Interviewer: A helical tyrosine sits among the binder's aspartates at this site on a PadR-family transcription regulator from Bacillota.

The target sequence is MDTIPLSYANFLILWVLQTPSHGYEIMKNITEKTKKNVTIGPATIYRSLSYYQENGYIDLISEMDNKKKYKLTASGKELLNKQIEFLTLLYDMTEQERK

The starting minibinder, 90 residues long, is GLSEEELLEEGFDEEDAKNFLALFNGELTDEDAYDFINDYLSNQKDFEKYREIFLKLRERFAKGDSEASKRRVEIVDYAIERADKKIAKQ

Structure prediction before any mutation:
Amino acid sequence: MDTIPLSYANFLILWVLQTPSHGYEIMKNITEKTKKNVTIGPATIYRSLSYYQENGYIDLISEMDNKKKYKLTASGKELLNKQIEFLTLLYDMTEQERK
Amino acid sequence: GLSEEELLEEGFDEEDAKNFLALFNGELTDEDAYDFINDYLSNQKDFEKYREIFLKLRERFAKGDSEASKRRVEIVDYAIERADKKIAKQ
């Protein structure tokens, strides 16, 4: 899934990975940062990490004590930024109606 | 099959019960299941607590003869091995 809009899960995974992280850390950060409004299960997290790595959006940067740590690539940052632009468009749309 | 209530009974909190239910009900590949276990345990402090939970689960899973039960035993044996390694490093 490399076209906009991304699912909430796929967006939030990229957003958390602006700081290099492990899969379980990503799960916990998403729950915490969204104040439990979004919880993502391990099947979705690890499948999305595999997909993003295969498609060049994230890189495996270490595997210490069998923990896999990932970071965004340039392509991953570009995809994240496109999604943020789309979310900005949606926010601006709702603000126009509040006038 | 395995239920969230059974995992709660063995000592998981609600979030962990849901995550491990997905793990034990075959929603992850073997590689992803092992990755989750390593990540999960690296974020815990009380490895002996989780080792005991995994031992109880192993006993429960070992009673079954299905392919699912056999896979659950393999996964939980890996979890016990990783917990033991964490305890040894304390």

Designer: The structures, and each verdict on whether a change strengthens, weakens or maintains binding, come from computation rather than measurement.

Interviewer: The first trial changes the binder by N19I/K86R. N19 rests on target P42, and K86 forms a salt bridge with target D65. What happens?

Designer: Predicted binding is essentially unchanged. I19 also reaches target M27 and R86 bonds to the D65 backbone, but lost packing elsewhere may offset the gains. The starting design remains the parent sequence, on which trials are built.

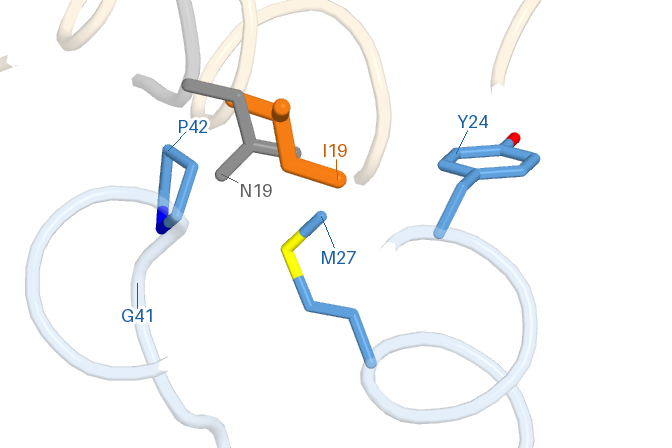
N19I near target M27 and P42, with the old side chain gray, the new one orange and target residues blue. Each close-up shows one of several predicted models, with close polar atoms joined by dashes; the description keeps to bonds found in a majority of the models.

Interviewer: What about L28F/S42D? L28, in a loop, lies against target P42 and A43, while S42 meets target K67.

Designer: The predicted effect is strongly negative. No reliable bound arrangement emerges, so contacts cannot show which change is responsible.

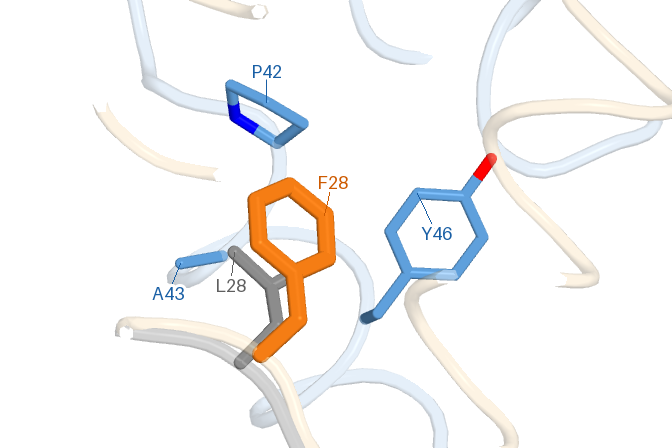
L28F beside target P42, A43 and Y46.

Interviewer: D32N/F36Y alters helix 3. Both old residues touch that target tyrosine, Y46, and F36 also meets target Y24, M27 and P42.

Designer: Predicted binding is reduced. N32 still touches Y46, but Y36 loses M27. The added hydroxyl may suit this nonpolar patch poorly, though removing the charge at 32 could also matter.

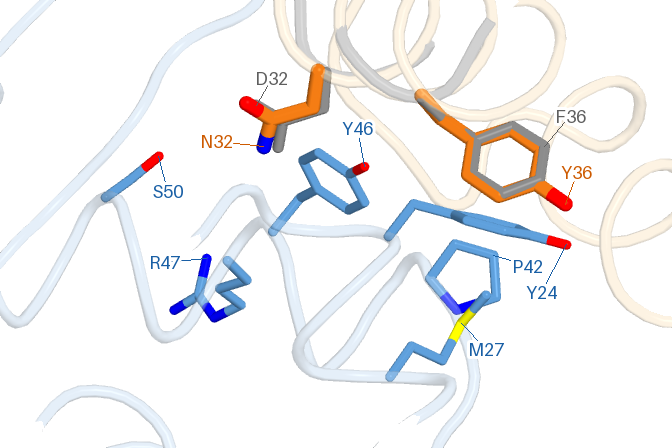
D32N/F36Y among target Y24, M27, P42 and Y46.

Interviewer: And D35Y/N43L/Q44D/Y78W? D35 touches target Y46 and pairs with target K68. N43 rests on target Y24, which Q44 grazes, and Y78 grazes target N66.

Designer: The set is computed to be very unfavorable, and the binder's placement becomes uncertain. Losing the salt bridge is one plausible cost among these changes.

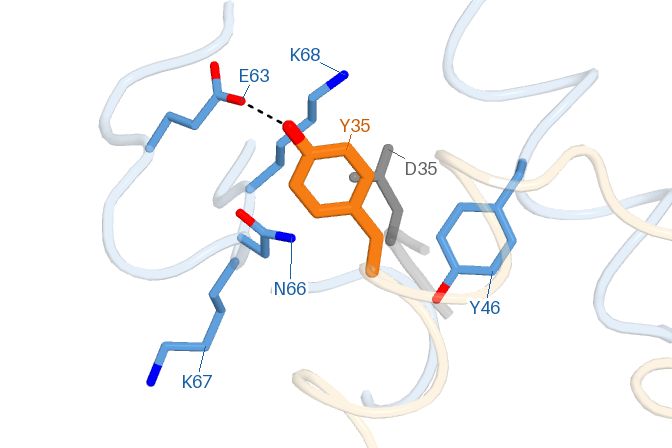
D35Y near target Y46 and K68.

Interviewer: In A22S/L28Y, A22 of helix 2 only brushes target P42, where L28 also sits.

Designer: Predicted binding is sharply reduced, with no dependable complex to inspect. A tyrosine may fit the loop less well than leucine.

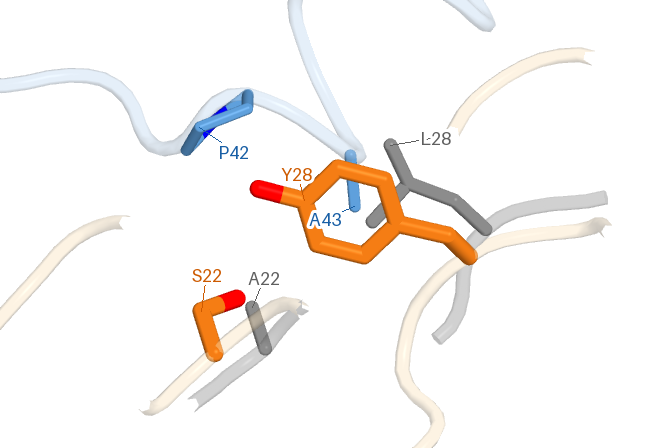
A22S/L28Y beside target P42 and A43.

Interviewer: L28F/Y40S replaces that leucine on target P42 and A43, plus a tyrosine lying against target Y24.

Designer: The pair is computed to be highly unfavorable. Both new residues keep the same partners, and binder D32 gains a hydrogen bond to target S50, so the contacts explain little. Serine probably covers Y24 less fully than a ring does.

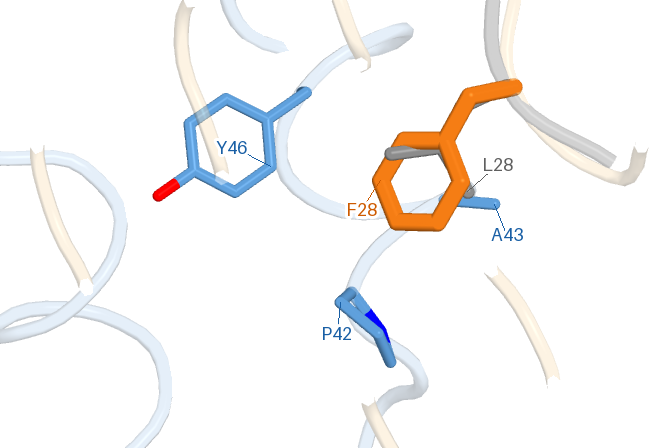
L28F with target P42, A43 and Y46.

Interviewer: How does N19E/L28Y fare? Both original residues lean on target P42.

Designer: It has a large negative predicted effect, and the docking is unresolved. The recurrence of L28Y casts suspicion on it without clearing E19.

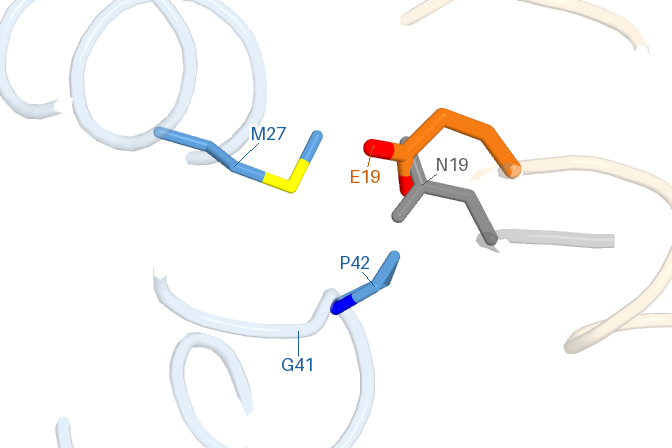
N19E near target M27, G41 and P42.

Interviewer: Take E27F/D39I. E27, in the loop, skims target A43 and R47. D39 touches target Y24 and hydrogen-bonds to the target's G23 backbone and Y46.

Designer: Predicted binding is greatly reduced, leaving no trustworthy geometry. Isoleucine cannot make the aspartate's hydrogen bonds, a likely cost, although F27 may contribute.

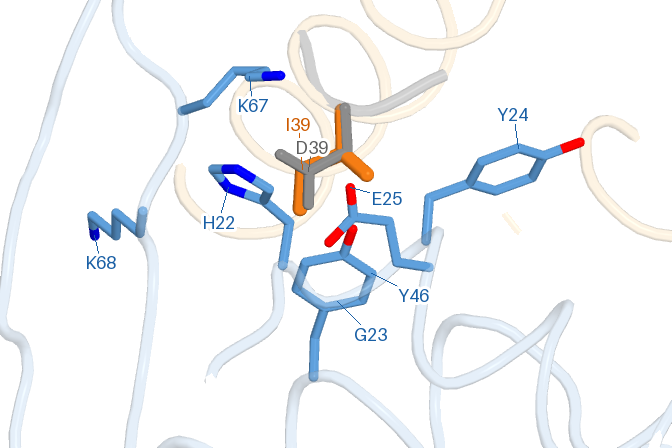
D39I laid onto the earlier design's pose, near target G23, Y24 and Y46.

Interviewer: A22F/E27M changes residues in light contact, A22 with target P42 and E27 with target A43 and R47.

Designer: The predicted effect is heavily negative, and the new contacts cannot be assigned. A light contact need not mean spare room, and phenylalanine may crowd P42.

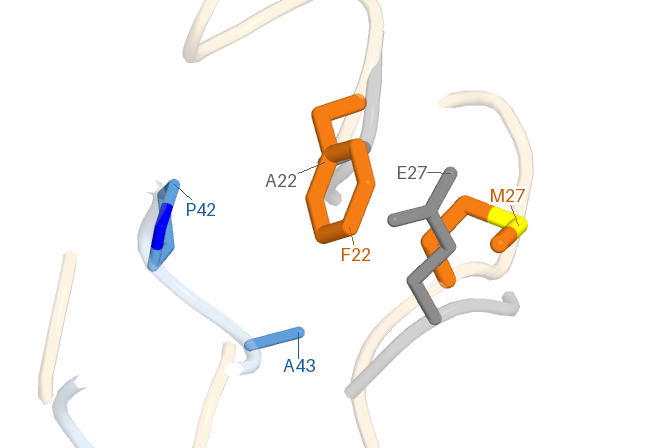
A22F/E27M beside target P42 and A43.

Interviewer: N19V/L28W returns to the asparagine and leucine on target P42.

Designer: This is computed to be very unfavorable, with no settled binding mode. Every aromatic tried at 28 accompanies a steep decline, suggesting a shape preference, though none is tested alone.

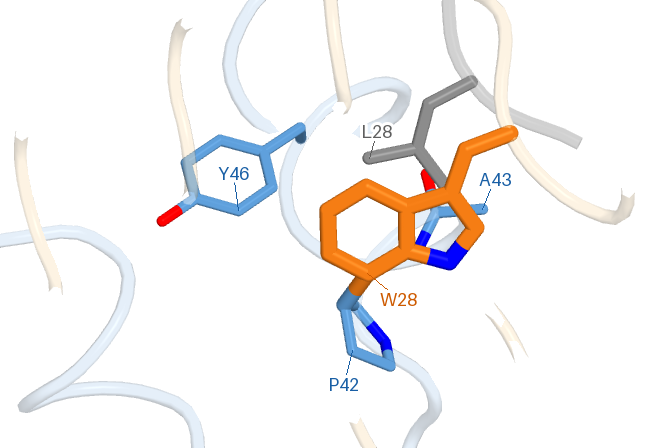
L28W near target P42, A43 and Y46.

Interviewer: What follows from D32G/K86M? D32 lies on target Y46, and K86, in helix 5, pairs with target D65.

Designer: Predicted binding is reduced. G32 hardly reaches Y46, and M86 has no lasting partner. Either loss could matter, as could glycine's tendency to loosen a helix.

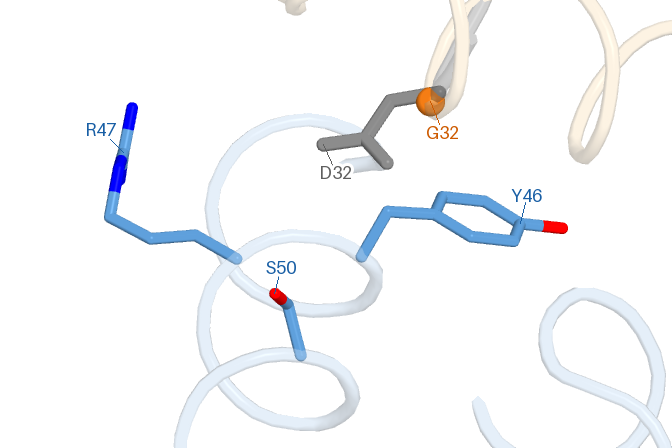
D32G beside target Y46, R47 and S50.

Interviewer: F36L/Y40I swaps rings for branched chains. F36 sits among target Y24, M27, P42 and Y46, and Y40 adjoins Y24.

Designer: The predicted effect is strongly negative, and no clear interface remains. Hydrophobicity alone seems insufficient, perhaps because the target's tyrosines favor broad, flat partners.

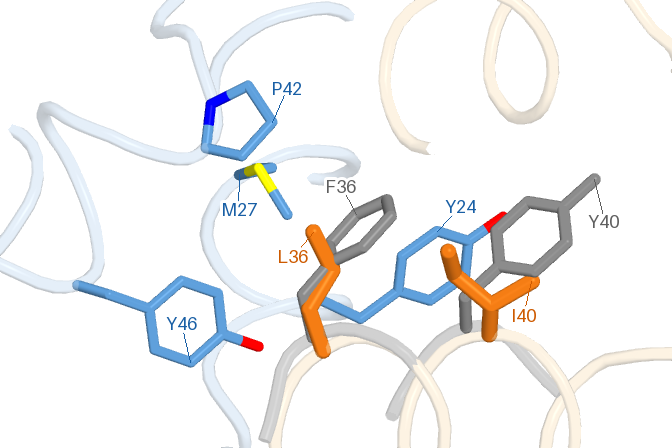
F36L/Y40I among target Y24, M27, P42 and Y46.

Interviewer: And F36S/Q44K, changing the same phenylalanine and a loop glutamine at the edge of target Y24?

Designer: Predicted binding is much reduced, with the binder's position in doubt. Serine would probably leave the phenylalanine's nonpolar patch unfilled.

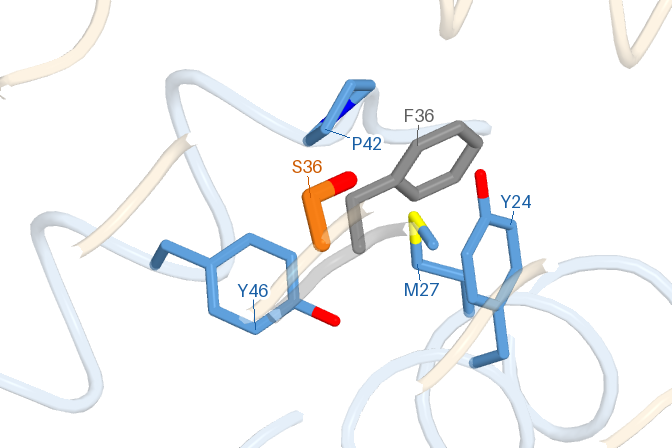
F36S with target Y24, M27, P42 and Y46.

Interviewer: N19D/N43E puts acids where asparagines touch target P42 and Y24, respectively.

Designer: Predicted binding is improved, and this becomes the parent sequence. D19 stays on P42, while E43 keeps Y24 and adds packing and a hydrogen bond with target H22. That bond may outweigh the like charge of target E25 nearby.

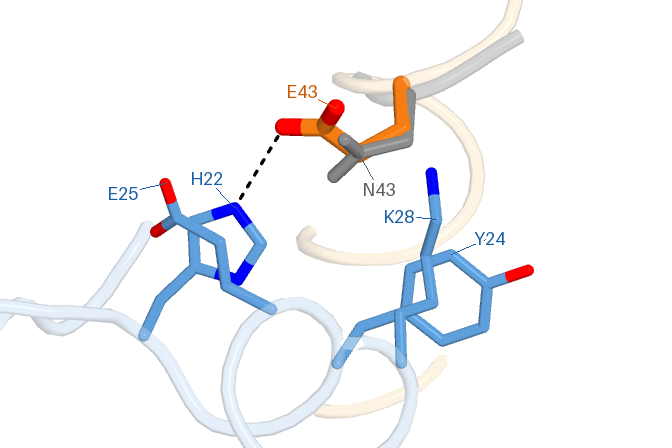
N43E near target H22, Y24 and E25.

Interviewer: D19N/N38Q restores the asparagine on target P42 and lengthens a helix 3 residue touching target N66.

Designer: The predicted effect is about neutral, so the parent sequence stays. N19 keeps P42, Q38 only grazes N66, and binder R82 and K86 lose their salt bridges to target D65. This hints that those bridges are dispensable and that E43 mattered more than D19.

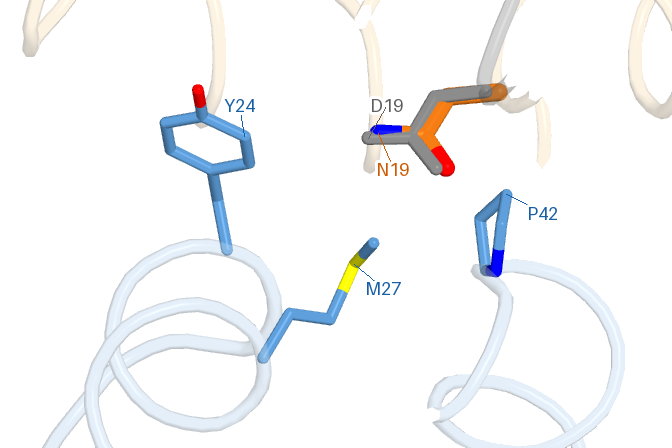
D19N beside target Y24, M27 and P42.

Interviewer: What of Y40W/S42G, where Y40 meets target Y24 and S42 meets target K67?

Designer: The pair is computed to be favorable and is carried forward. W40 lies against Y24, G42 largely leaves K67, and binder F36 regains target M27. The larger ring may cover Y24 better, though the glycine's share is unknown.

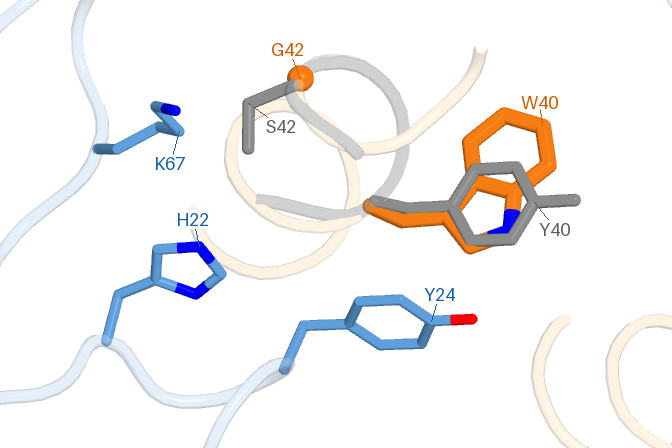
Y40W/S42G with target H22, Y24 and K67.

Interviewer: Consider A22D/D30V/D32L/D84E. A22 brushes target P42, D32 touches target Y46, and D30 and D84 have no regular target partner.

Designer: The predicted effect is positive, and all four enter the parent sequence. D22 nestles against target G41 and P42 and hydrogen-bonds to the A43 backbone. L32 spans target Y46 and S50, while V30 and E84 remain unengaged. Binder E15 and D19 gain salt bridges to target K28, though binder E31 loses its bridge to K68. Aspartate plausibly suits the exposed backbone at the start of a target helix, and leucine the tyrosine ring, but neither is isolated.

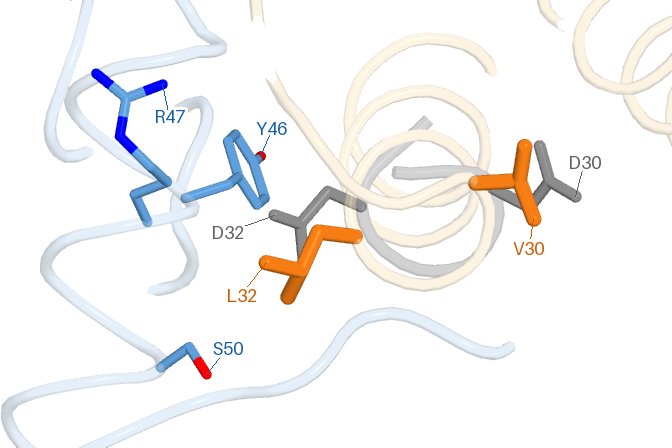
D30V/D32L shown with target Y46, R47 and S50.

Interviewer: D22V/D39T replaces the aspartates bonded to the target backbone at A43 and G23, the latter also bonded to Y46.

Designer: Predicted binding is severely reduced, and no credible complex results. Valine cannot supply the side-chain hydrogen bond, and threonine is shorter and uncharged, so either anchor may be lost.

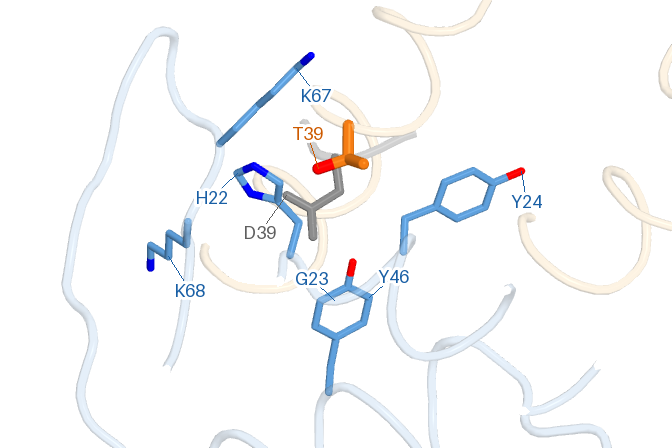
D39T near target G23, Y24 and Y46.

Interviewer: Which design is best overall?

Designer: The one carrying N19D/A22D/D30V/D32L/Y40W/S42G/N43E/D84E. Its predicted binding is greatly improved over the start, and its interface is modelled with confidence.

Its sequence is GLSEEELLEEGFDEEDAKDFLDLFNGELTVELAYDFINDWLGEQKDFEKYREIFLKLRERFAKGDSEASKRRVEIVDYAIERAEKKIAKQ

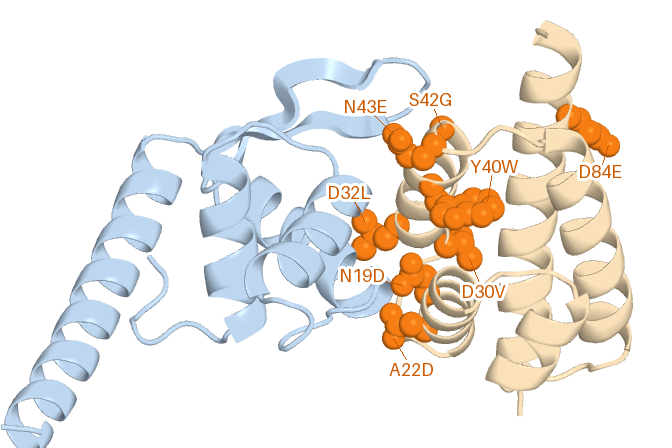
The final complex, with the target pale blue, the binder pale orange and side chains that differ from the start as orange spheres.

Interviewer: What does this target want from a binder?

Designer: The predictions favor a helix 3 that covers the target's Y24 and Y46 with nonpolar side chains: phenylalanine at 36, a large aromatic at 40 and leucine at 32, supported by the loop's leucine at 28.

Around that core they favor acids. Binder D22 and D39 bond to the target backbone, while E15 and D19 pair with target K28, D35 with target K68, and E43, in the final complex, with target K67.

They disfavor aromatics at 28, smaller side chains at 36 and 40, and giving up the aspartates at 22, 35 and 39. Because the changes always come in groups, each single-position preference remains an inference.